Scientist: The target is an ATP-binding protein from the Terrabacteria group: MTTEASRMTRGKGPRVVVVGPCASGKTTLVENLKSVGVDARVSGQEHSAIRNLWQRLEPDVLIALDLDLETLRERRYPTWSAGLYDVQHRRLEEAFEAADVTIDTSETPEEDVLEVALAVIAHYRASSE

The starting nanobody, numbered sequentially, is: QVQLVESGGGLVQAGGSLRLSCAASGSSIDGNAMGWYRQAPGKERELVAAIRTLSILEYADSVKGRFTISRDNAKNTVYLQMNSLKPEDTAVYYCNFKEIERRGKLYRINSYWGKGTPVTVSS

In silico complex, binder last:
């Protein structure tokens, strides 16, 4: 049973879901969180015309990673169009509005992105008491 | 304002042990990230050990099994126990404190550093 009973048996959360445009660092953050025992998942919301696809992962905590177009081009996609960048952000609008935190990865080092995510988890755990 | 004072460095023979201390003032270390970094002459500063948020421990591969990071919240102090020391551990050791501030959805990390404590391991 990997549903409500499984989550209740573990006695702690949260289920963490990470959203963001391409090259925002979602996979890296999820891998880092998993390595320390956090139930973390990437959502492909930036590729979905269904504006609330991220909700199907049933997040307890939603973390949004963002970056500007220049940083996206520097990291992975040098010829990424402004149009496609805008399309991904429109697909992410509901997720960004619902997020517990939005982290600008253009200005935030990778180790600090992880520390912010851990702090959000700590706040969730204290609030769930 | 946060201040960090390192102590416990010195000269030690290879195979020996040292215990570094970092006493923080101006903010509580409880719930925040603390770490030790080192910088040898002509090299870049590197992470040695950290206590991350949620008390998650991280160690550089080169010190795993020999070094232990710990903290005493009552004394607002972080420690690095260094055992089985090698000449390549020779460096200035710096304490780092990452203070996490939260206002609603806004998170800010304020990073503070000590002045360092030199460690020399002779062969």
């Amino acid at each position: 049973m990997t549903t409500e009973a499984s989550r209740m048996t573990r006695g702690k959360g949260p289920r963490v879901v990470v959203v963001g445009p391409c090259a925002s660092g979602k996979t890296t953050l999820v891998e880092n969180l998993k390595s320390v025992g956090v139930d973390a998942r990437v959502s492909g919301q930036e590729h979905s015309a269904i504006r609330n696809l991220w909700q199907r992962l049933e997040p307890d905590v939603l973390i949004a990673l963002d970056l500007d177009l220049e940083t996206l081009r520097e990291r992975r996609y040098p010829t990424w169009s402004a149009g496609l960048y805008d399309v991904q952000h429109r697909r992410l609008e509901e997720a960004f509005e619902a997020a517990d935190v939005t982290i600008d990865t253009s200005e935030t080092p990778e180790e600090d992105v992880l520390e912010v995510a851990l702090a959000v988890i700590a706040h969730y755990r204290a609030s769930s008491e | 304002q946060v201040q960090l004072v390192e102590s416990g460095g010195g000269l030690v023979q290879a195979g020996g042990s040292l215990r570094l201390s970092c006493a923080a003032s101006g903010s509580s270390i409880d719930g925040n990230a603390m770490g030790w970094y080192r910088q040898a002459p002509g090299k870049e500063r590197e992470l040695v050990a950290a206590i991350r948020t949620l008390s998650i421990l991280e160690y550089a591969d080169s010190v795993k099994g020999r070094f232990t990071i710990s903290r005493d919240n009552a004394k607002n102090t972080v420690y690095l126990q260094m055992n089985s020391l090698k000449p390549e551990d020779t460096a200035v050791y710096y304490c780092n404190f990452k203070e996490i501030e939260r206002r609603g959805k806004l998170y800010r990390i304020n990073s503070y550093w000590g002045k360092g404590t030199p460690v020399t391991v002779s062969s």

Colleague: All structures and binding outcomes here are computed, not measured.

Scientist: In the binder's CDR2, Arg52 lies against the target's Leu114 and Leu118 and forms a salt bridge with Glu115. Does R52Q tend to improve or spoil binding?

Colleague: It tends to spoil predicted binding. Glutamine touches only Glu115, probably lacking both the charge and the reach that arginine uses on this helix.

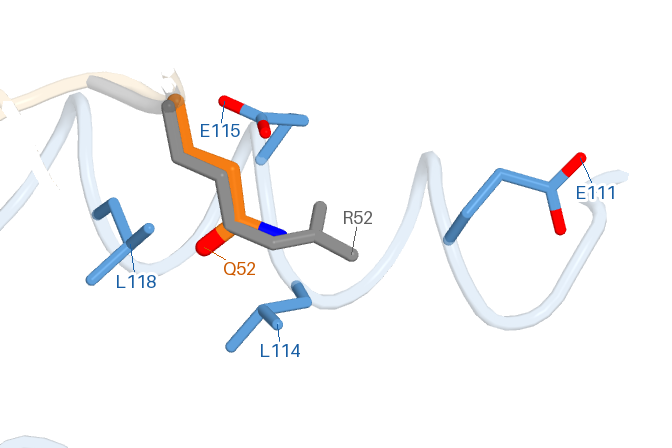
R52Q near target Glu115 and Leu118, with the old side chain gray, the new one orange and target residues blue. Only one of the repeated predictions is pictured each time, with dashes for its possible hydrogen bonds; the discussion ignores those that don't recur across predictions.

Scientist: In what direction, if any, would R52A move binding?

Colleague: Downward, in the prediction. Alanine only grazes the target's Glu115 and Leu118, apparently too small to cover them. We keep Arg52.

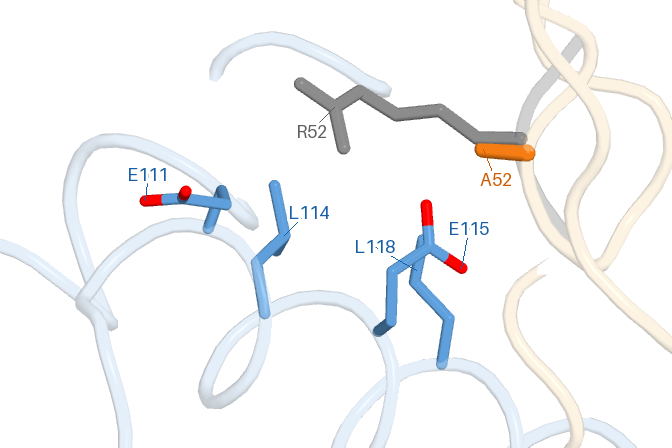
R52A beside target Leu114, Glu115 and Leu118.

Scientist: In CDR3, Lys98 forms a salt bridge with the target's Asp112, and Ile109 rests on Asp112 and Val116. Would K98Y/I109H help or hurt?

Colleague: It is predicted to hurt badly, leaving no reliable binding position. Losing a charge pair and an aliphatic contact together may explain that, but their shares are unknown.

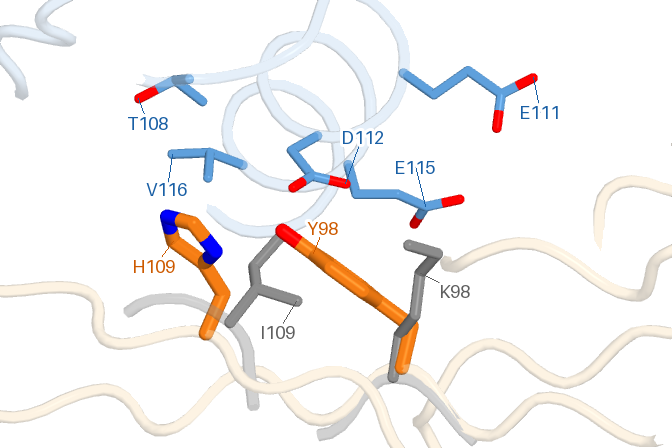
K98Y/I109H near target Asp112 and Val116.

Scientist: Binder Leu54 touches the target's Ile121 and Ala122. Will R52K/L54I let the binder engage more strongly?

Colleague: No, less strongly, as modelled. Lysine keeps the Glu115 salt bridge but loses Leu114, while isoleucine trades Ile121 for Leu118. Preserving charge and hydrophobicity seems insufficient when shape changes.

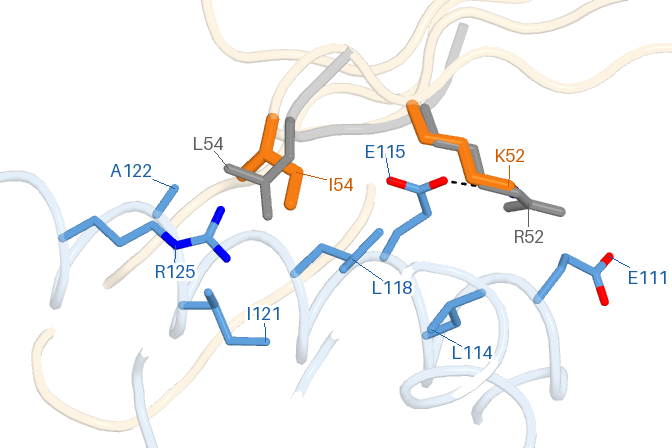
R52K/L54I near target Glu115, Leu118, Ile121 and Ala122.

Scientist: Ile56 contacts the target's Val36 and Leu118, and Tyr107 covers its Val101, Val116, Ala119 and Val120. Is the binder improved by I56Y/Y107V?

Colleague: It appears not; predicted binding worsens. Tyr56 keeps both contacts and hydrogen-bonds to Val36's backbone, but Val107 reaches only Val116. Uncovering that hydrophobic patch is the likelier cost.

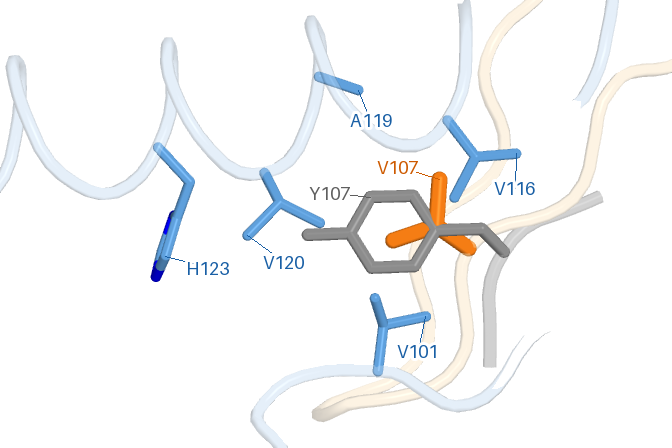
Y107V with target Val101, Val116, Ala119 and Val120.

Scientist: Binder Ile100 sits against the target's Ala119. Does I100E make a better binder?

Colleague: No, the prediction is about the same. Glutamate still touches Ala119 and hydrogen-bonds to the target's His123, but binder Arg102 loses its own bond there, so the changes may cancel. Ile100 stays.

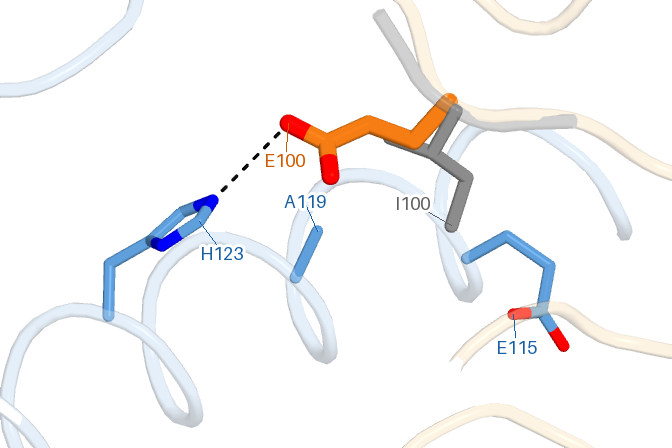
I100E near target Ala119 and His123.

Scientist: Arg102 touches only that histidine, and Arg52 still pairs with Glu115. Does R52L/R102Y tend to improve or spoil binding?

Colleague: It tends to improve predicted binding, and this becomes the working design. Leu52 gives up the salt bridge but lies against the target's Glu115 and Leu118. Tyr102 spreads over Asp100, Val101, Val120 and His123, hydrogen-bonding to Asp100's backbone, while binder Tyr107 shifts toward the strand at Ile103. The broad ring plausibly suits this partly hydrophobic surface, though neither replacement is isolated.

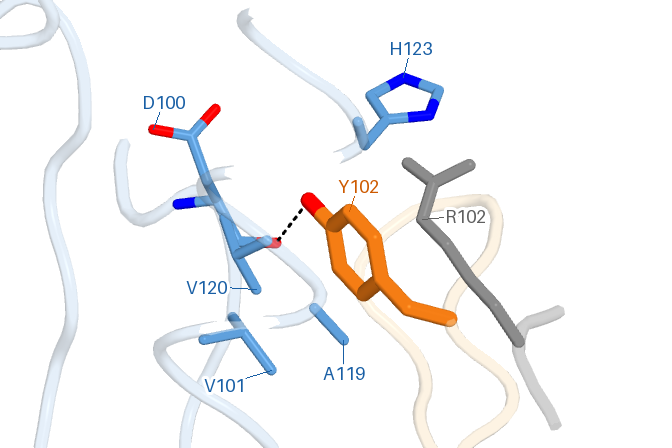
R102Y with target Asp100, Val101, Val120 and His123.

Scientist: Leu52 and Leu54 now cover the target helix from Glu115 to Ala122. Which way would L52V/L54Q move binding?

Colleague: Sharply downward in the prediction, with no dependable placement on the target. Shortening one leucine and making the other polar probably weakens CDR2's hydrophobic grip.

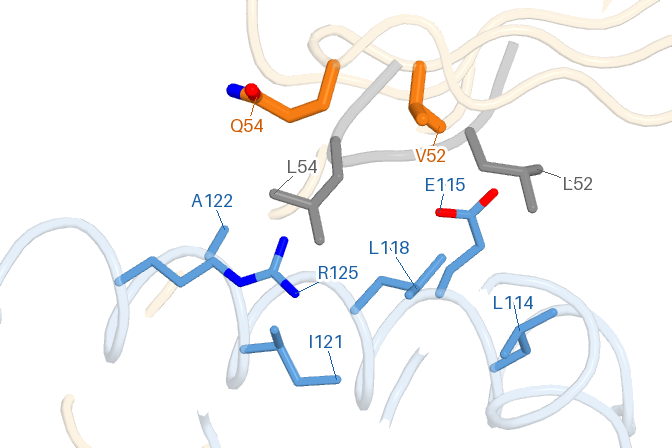
L52V/L54Q laid onto the earlier design's pose, near target Leu118, Ile121 and Ala122.

Scientist: Tyr102 bonds to the target's Asp100 backbone. Tyr107 touches Val101, Ile103 and Val116, and hydrogen-bonds to Thr108 and Asp104's backbone. Would Y102F/Y107K help or hurt?

Colleague: It is expected to hurt greatly. Phe102, lacking the hydroxyl, touches only Ala119 and Val120. Lys107 touches Val101 and bonds to Asp100's backbone. Both tyrosines' hydrogen bonds and much of their packing vanish, which likely explains the drop.

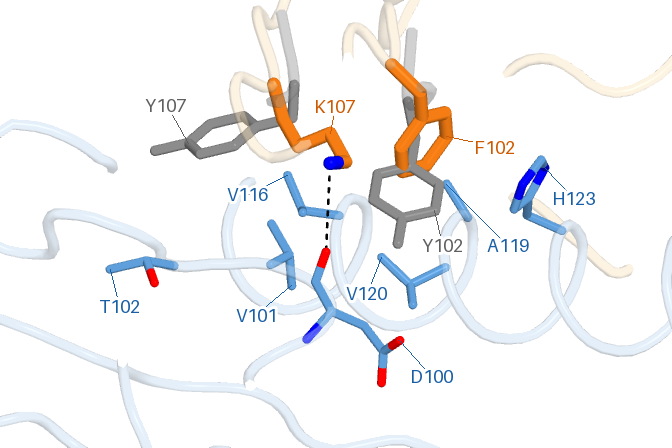
Y102F/Y107K near target Asp100, Val101, Val116 and Val120.

Scientist: Binder Glu101 has no steady contact, and Ile109 touches the target's Asp112 and Val116. Will E101Y/I109V strengthen engagement?

Colleague: Yes, it is predicted to, and the working design takes both. Tyr101 makes no steady contact either, and Val109 keeps only Asp112, so the contacts don't explain the gain. Removing a negative charge near an acidic target could contribute.

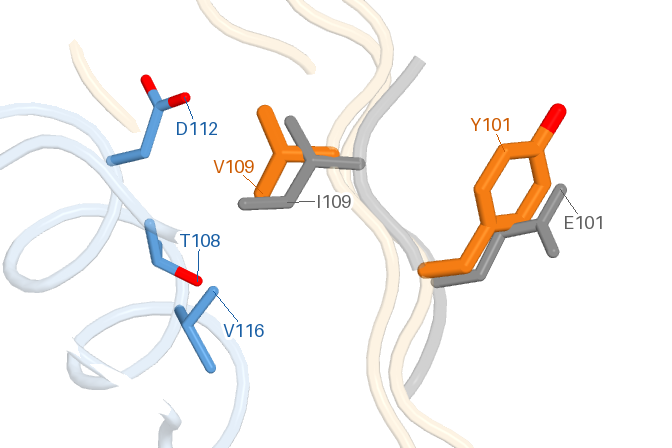
E101Y/I109V with target Thr108, Asp112 and Val116.

Scientist: Lys98 pairs with the target's Asp112, while Lys105 touches its Asp100 and bonds to Glu97's backbone. Is the binder improved by K98Y/K105N?

Colleague: It appears not; computed binding is far worse. Tyr98 lies on Glu115 without a salt bridge, and Asn105 merely brushes Ala99 through Thr102. Both designs containing K98Y fare badly, which casts suspicion on it without isolating it.

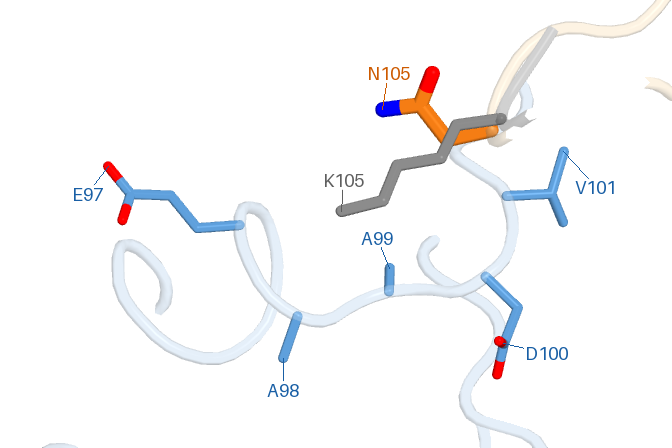
K105N near target Glu97, Ala99 and Asp100.

Scientist: Leu52 rests on the target's Glu115 and Leu118. Does L52V alone make a better binder?

Colleague: No, a much worse one, as modelled. Valine touches the same residues, so the contacts don't account for it. Perhaps its shorter, beta-branched side chain fits less snugly. This replacement could also explain much of the L52V/L54Q result.

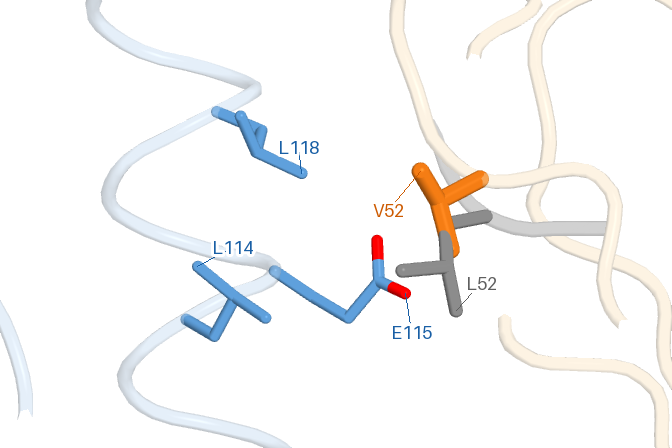
L52V beside target Leu114, Glu115 and Leu118.

Scientist: Returning to Lys105, against the target's Glu97 and Asp100, does K105H tend to improve or spoil binding?

Colleague: The prediction suggests neither. Histidine still touches Asp100 and bonds to the backbones of Ala99 and Asp100 instead of Glu97. A full positive charge therefore seems dispensable here, although we keep Lys105.

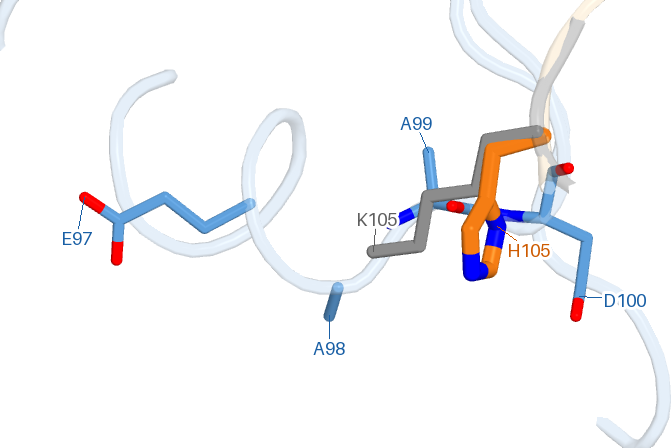
K105H near target Glu97, Ala99 and Asp100.

Scientist: Binder Thr53 hydrogen-bonds to the target's Glu115 through both backbone and side chain, and touches Leu118. Where would T53V move binding?

Colleague: Upward, by prediction, so Val53 joins the working design. The backbone bond and Leu118 contact survive. Valine has threonine's shape with a methyl in place of the hydroxyl, and beside Leu118 that hydrophobicity is apparently worth more than the lost bond.

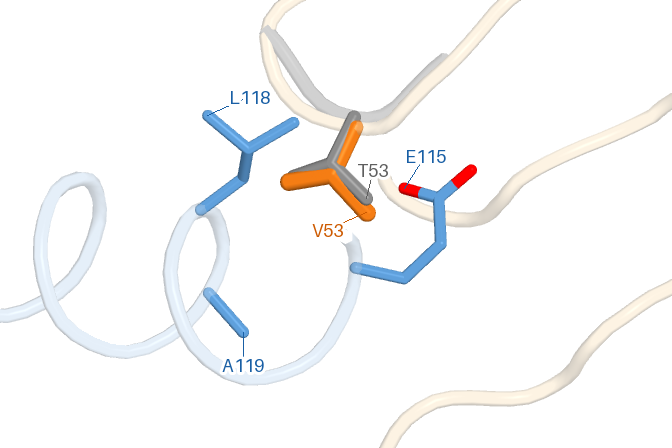
T53V with target Glu115, Leu118 and Ala119.

Scientist: Tyr102 now spans the target's Asp100, Val101, Ala119, Val120 and His123. Would Y102H help or hurt?

Colleague: Hurt, the prediction says. Histidine retains only His123, and binder Tyr107 loses its hold on Ile103 and Asp104. The smaller ring probably cannot reach from helix to strand, which suggests tyrosine matters here in its own right.

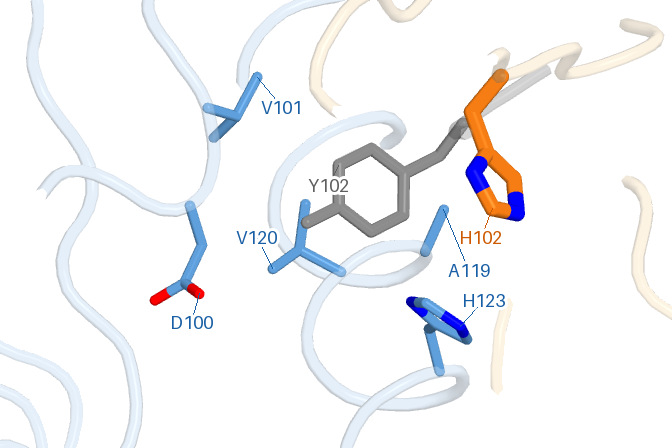
Y102H near target Asp100, Val101, Val120 and His123.

Scientist: With Leu52 on the target's Glu115 and Leu118, and Tyr102 across that patch, will restoring both arginines, L52R/Y102R, strengthen engagement?

Colleague: No, modelled binding weakens. Arg52 regains the Glu115 salt bridge, but Arg102 touches only His123, and Tyr107 again loses Ile103 and Asp104. The resemblance to Y102H points toward position 102, leaving leucine versus arginine at 52 unsettled.

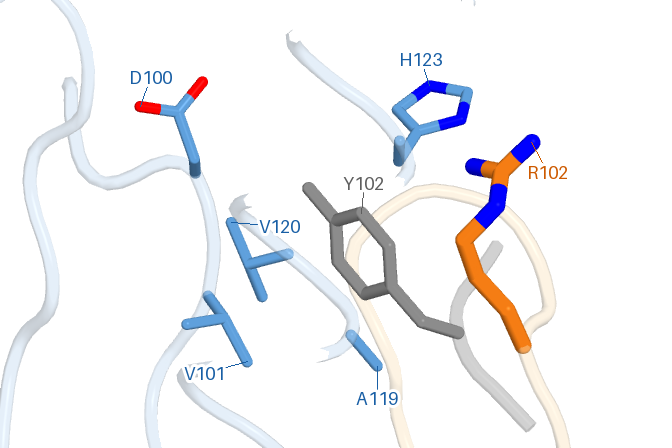
Y102R near target Asp100, Val101, Val120 and His123.

Scientist: Leu52 contacts the target's Glu115 and Leu118, and Leu54 its Ile121 and Ala122. Is the binder improved by L52F/L54Q?

Colleague: It appears not; predicted binding falls steeply. Phe52 adds Val36 and Leu114, and Gln54 hydrogen-bonds to Arg125 and Leu118's backbone but leaves Ile121. Despite the extra contacts, the ring may crowd the helix, or the amide may suit it poorly.

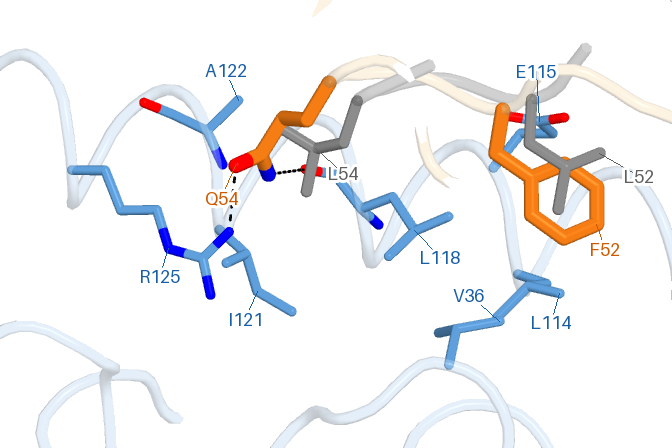
L52F/L54Q with target Val36, Leu118, Ile121 and Arg125.

Scientist: Leu54 covers the target's Ile121 and Ala122, and Lys105 meets its Glu97 and Asp100. Does L54D/K105E make a better binder?

Colleague: No, a far worse one in the prediction, with no convincing binding position. One carboxylate would face hydrophobic residues and the other acidic ones, so either could be responsible.

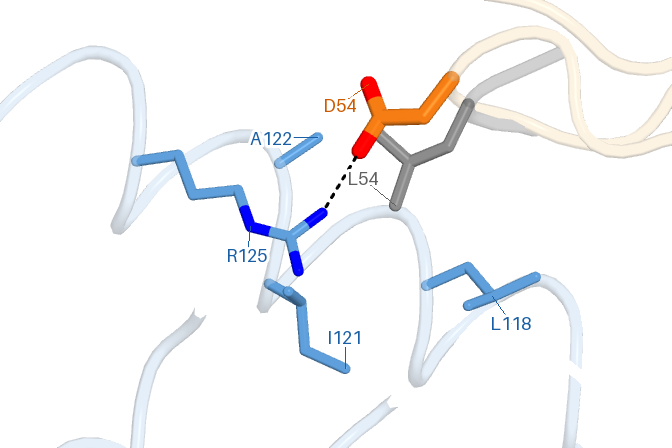
L54D near target Leu118, Ile121, Ala122 and Arg125.

Scientist: Which design is best overall?

Colleague: The one carrying R52L/T53V/E101Y/R102Y/I109V, predicted to bind far better than the start, with a confidently modelled interface: QVQLVESGGGLVQAGGSLRLSCAASGSSIDGNAMGWYRQAPGKERELVAAILVLSILEYADSVKGRFTISRDNAKNTVYLQMNSLKPEDTAVYYCNFKEIYYRGKLYRVNSYWGKGTPVTVSS

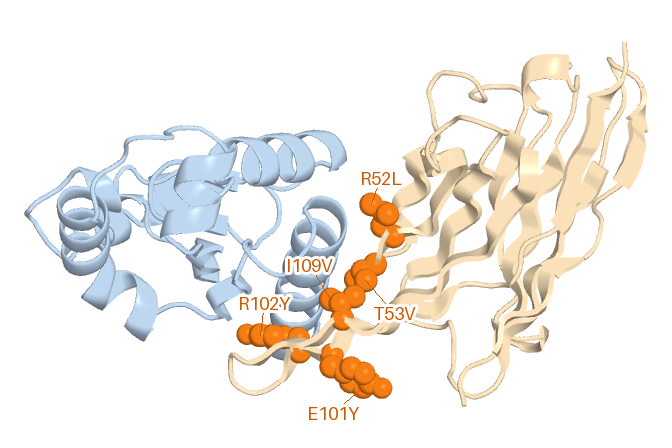
The final complex, target pale blue and binder pale orange, with side chains that differ from the start as orange spheres.

Scientist: What does this target want from a binder?

Colleague: The predictions favor well-fitted hydrophobic coverage of its helix from Glu115 to His123, with polar anchors around the edges. In CDR2, that means aliphatic Leu52, Val53, Leu54 and Ile56 around the target's Leu118, preserving the backbone bond from 53 to Glu115.

In CDR3, they favor tyrosines at 102 and 107, which bridge helix and strand while hydrogen-bonding to the backbones of the target's Asp100 and Asp104. Lys98 supplies a positive partner for Asp112. Position 105 accepts lysine or histidine, and 100 tolerated glutamate in the starting design. Tyr101 and Val109 are favored only as a pair.

They disfavor valine at 52 and histidine at 102. On evidence from paired replacements only, also avoid polar residues at 54, glutamate at 105, and giving up Lys98 or Tyr107.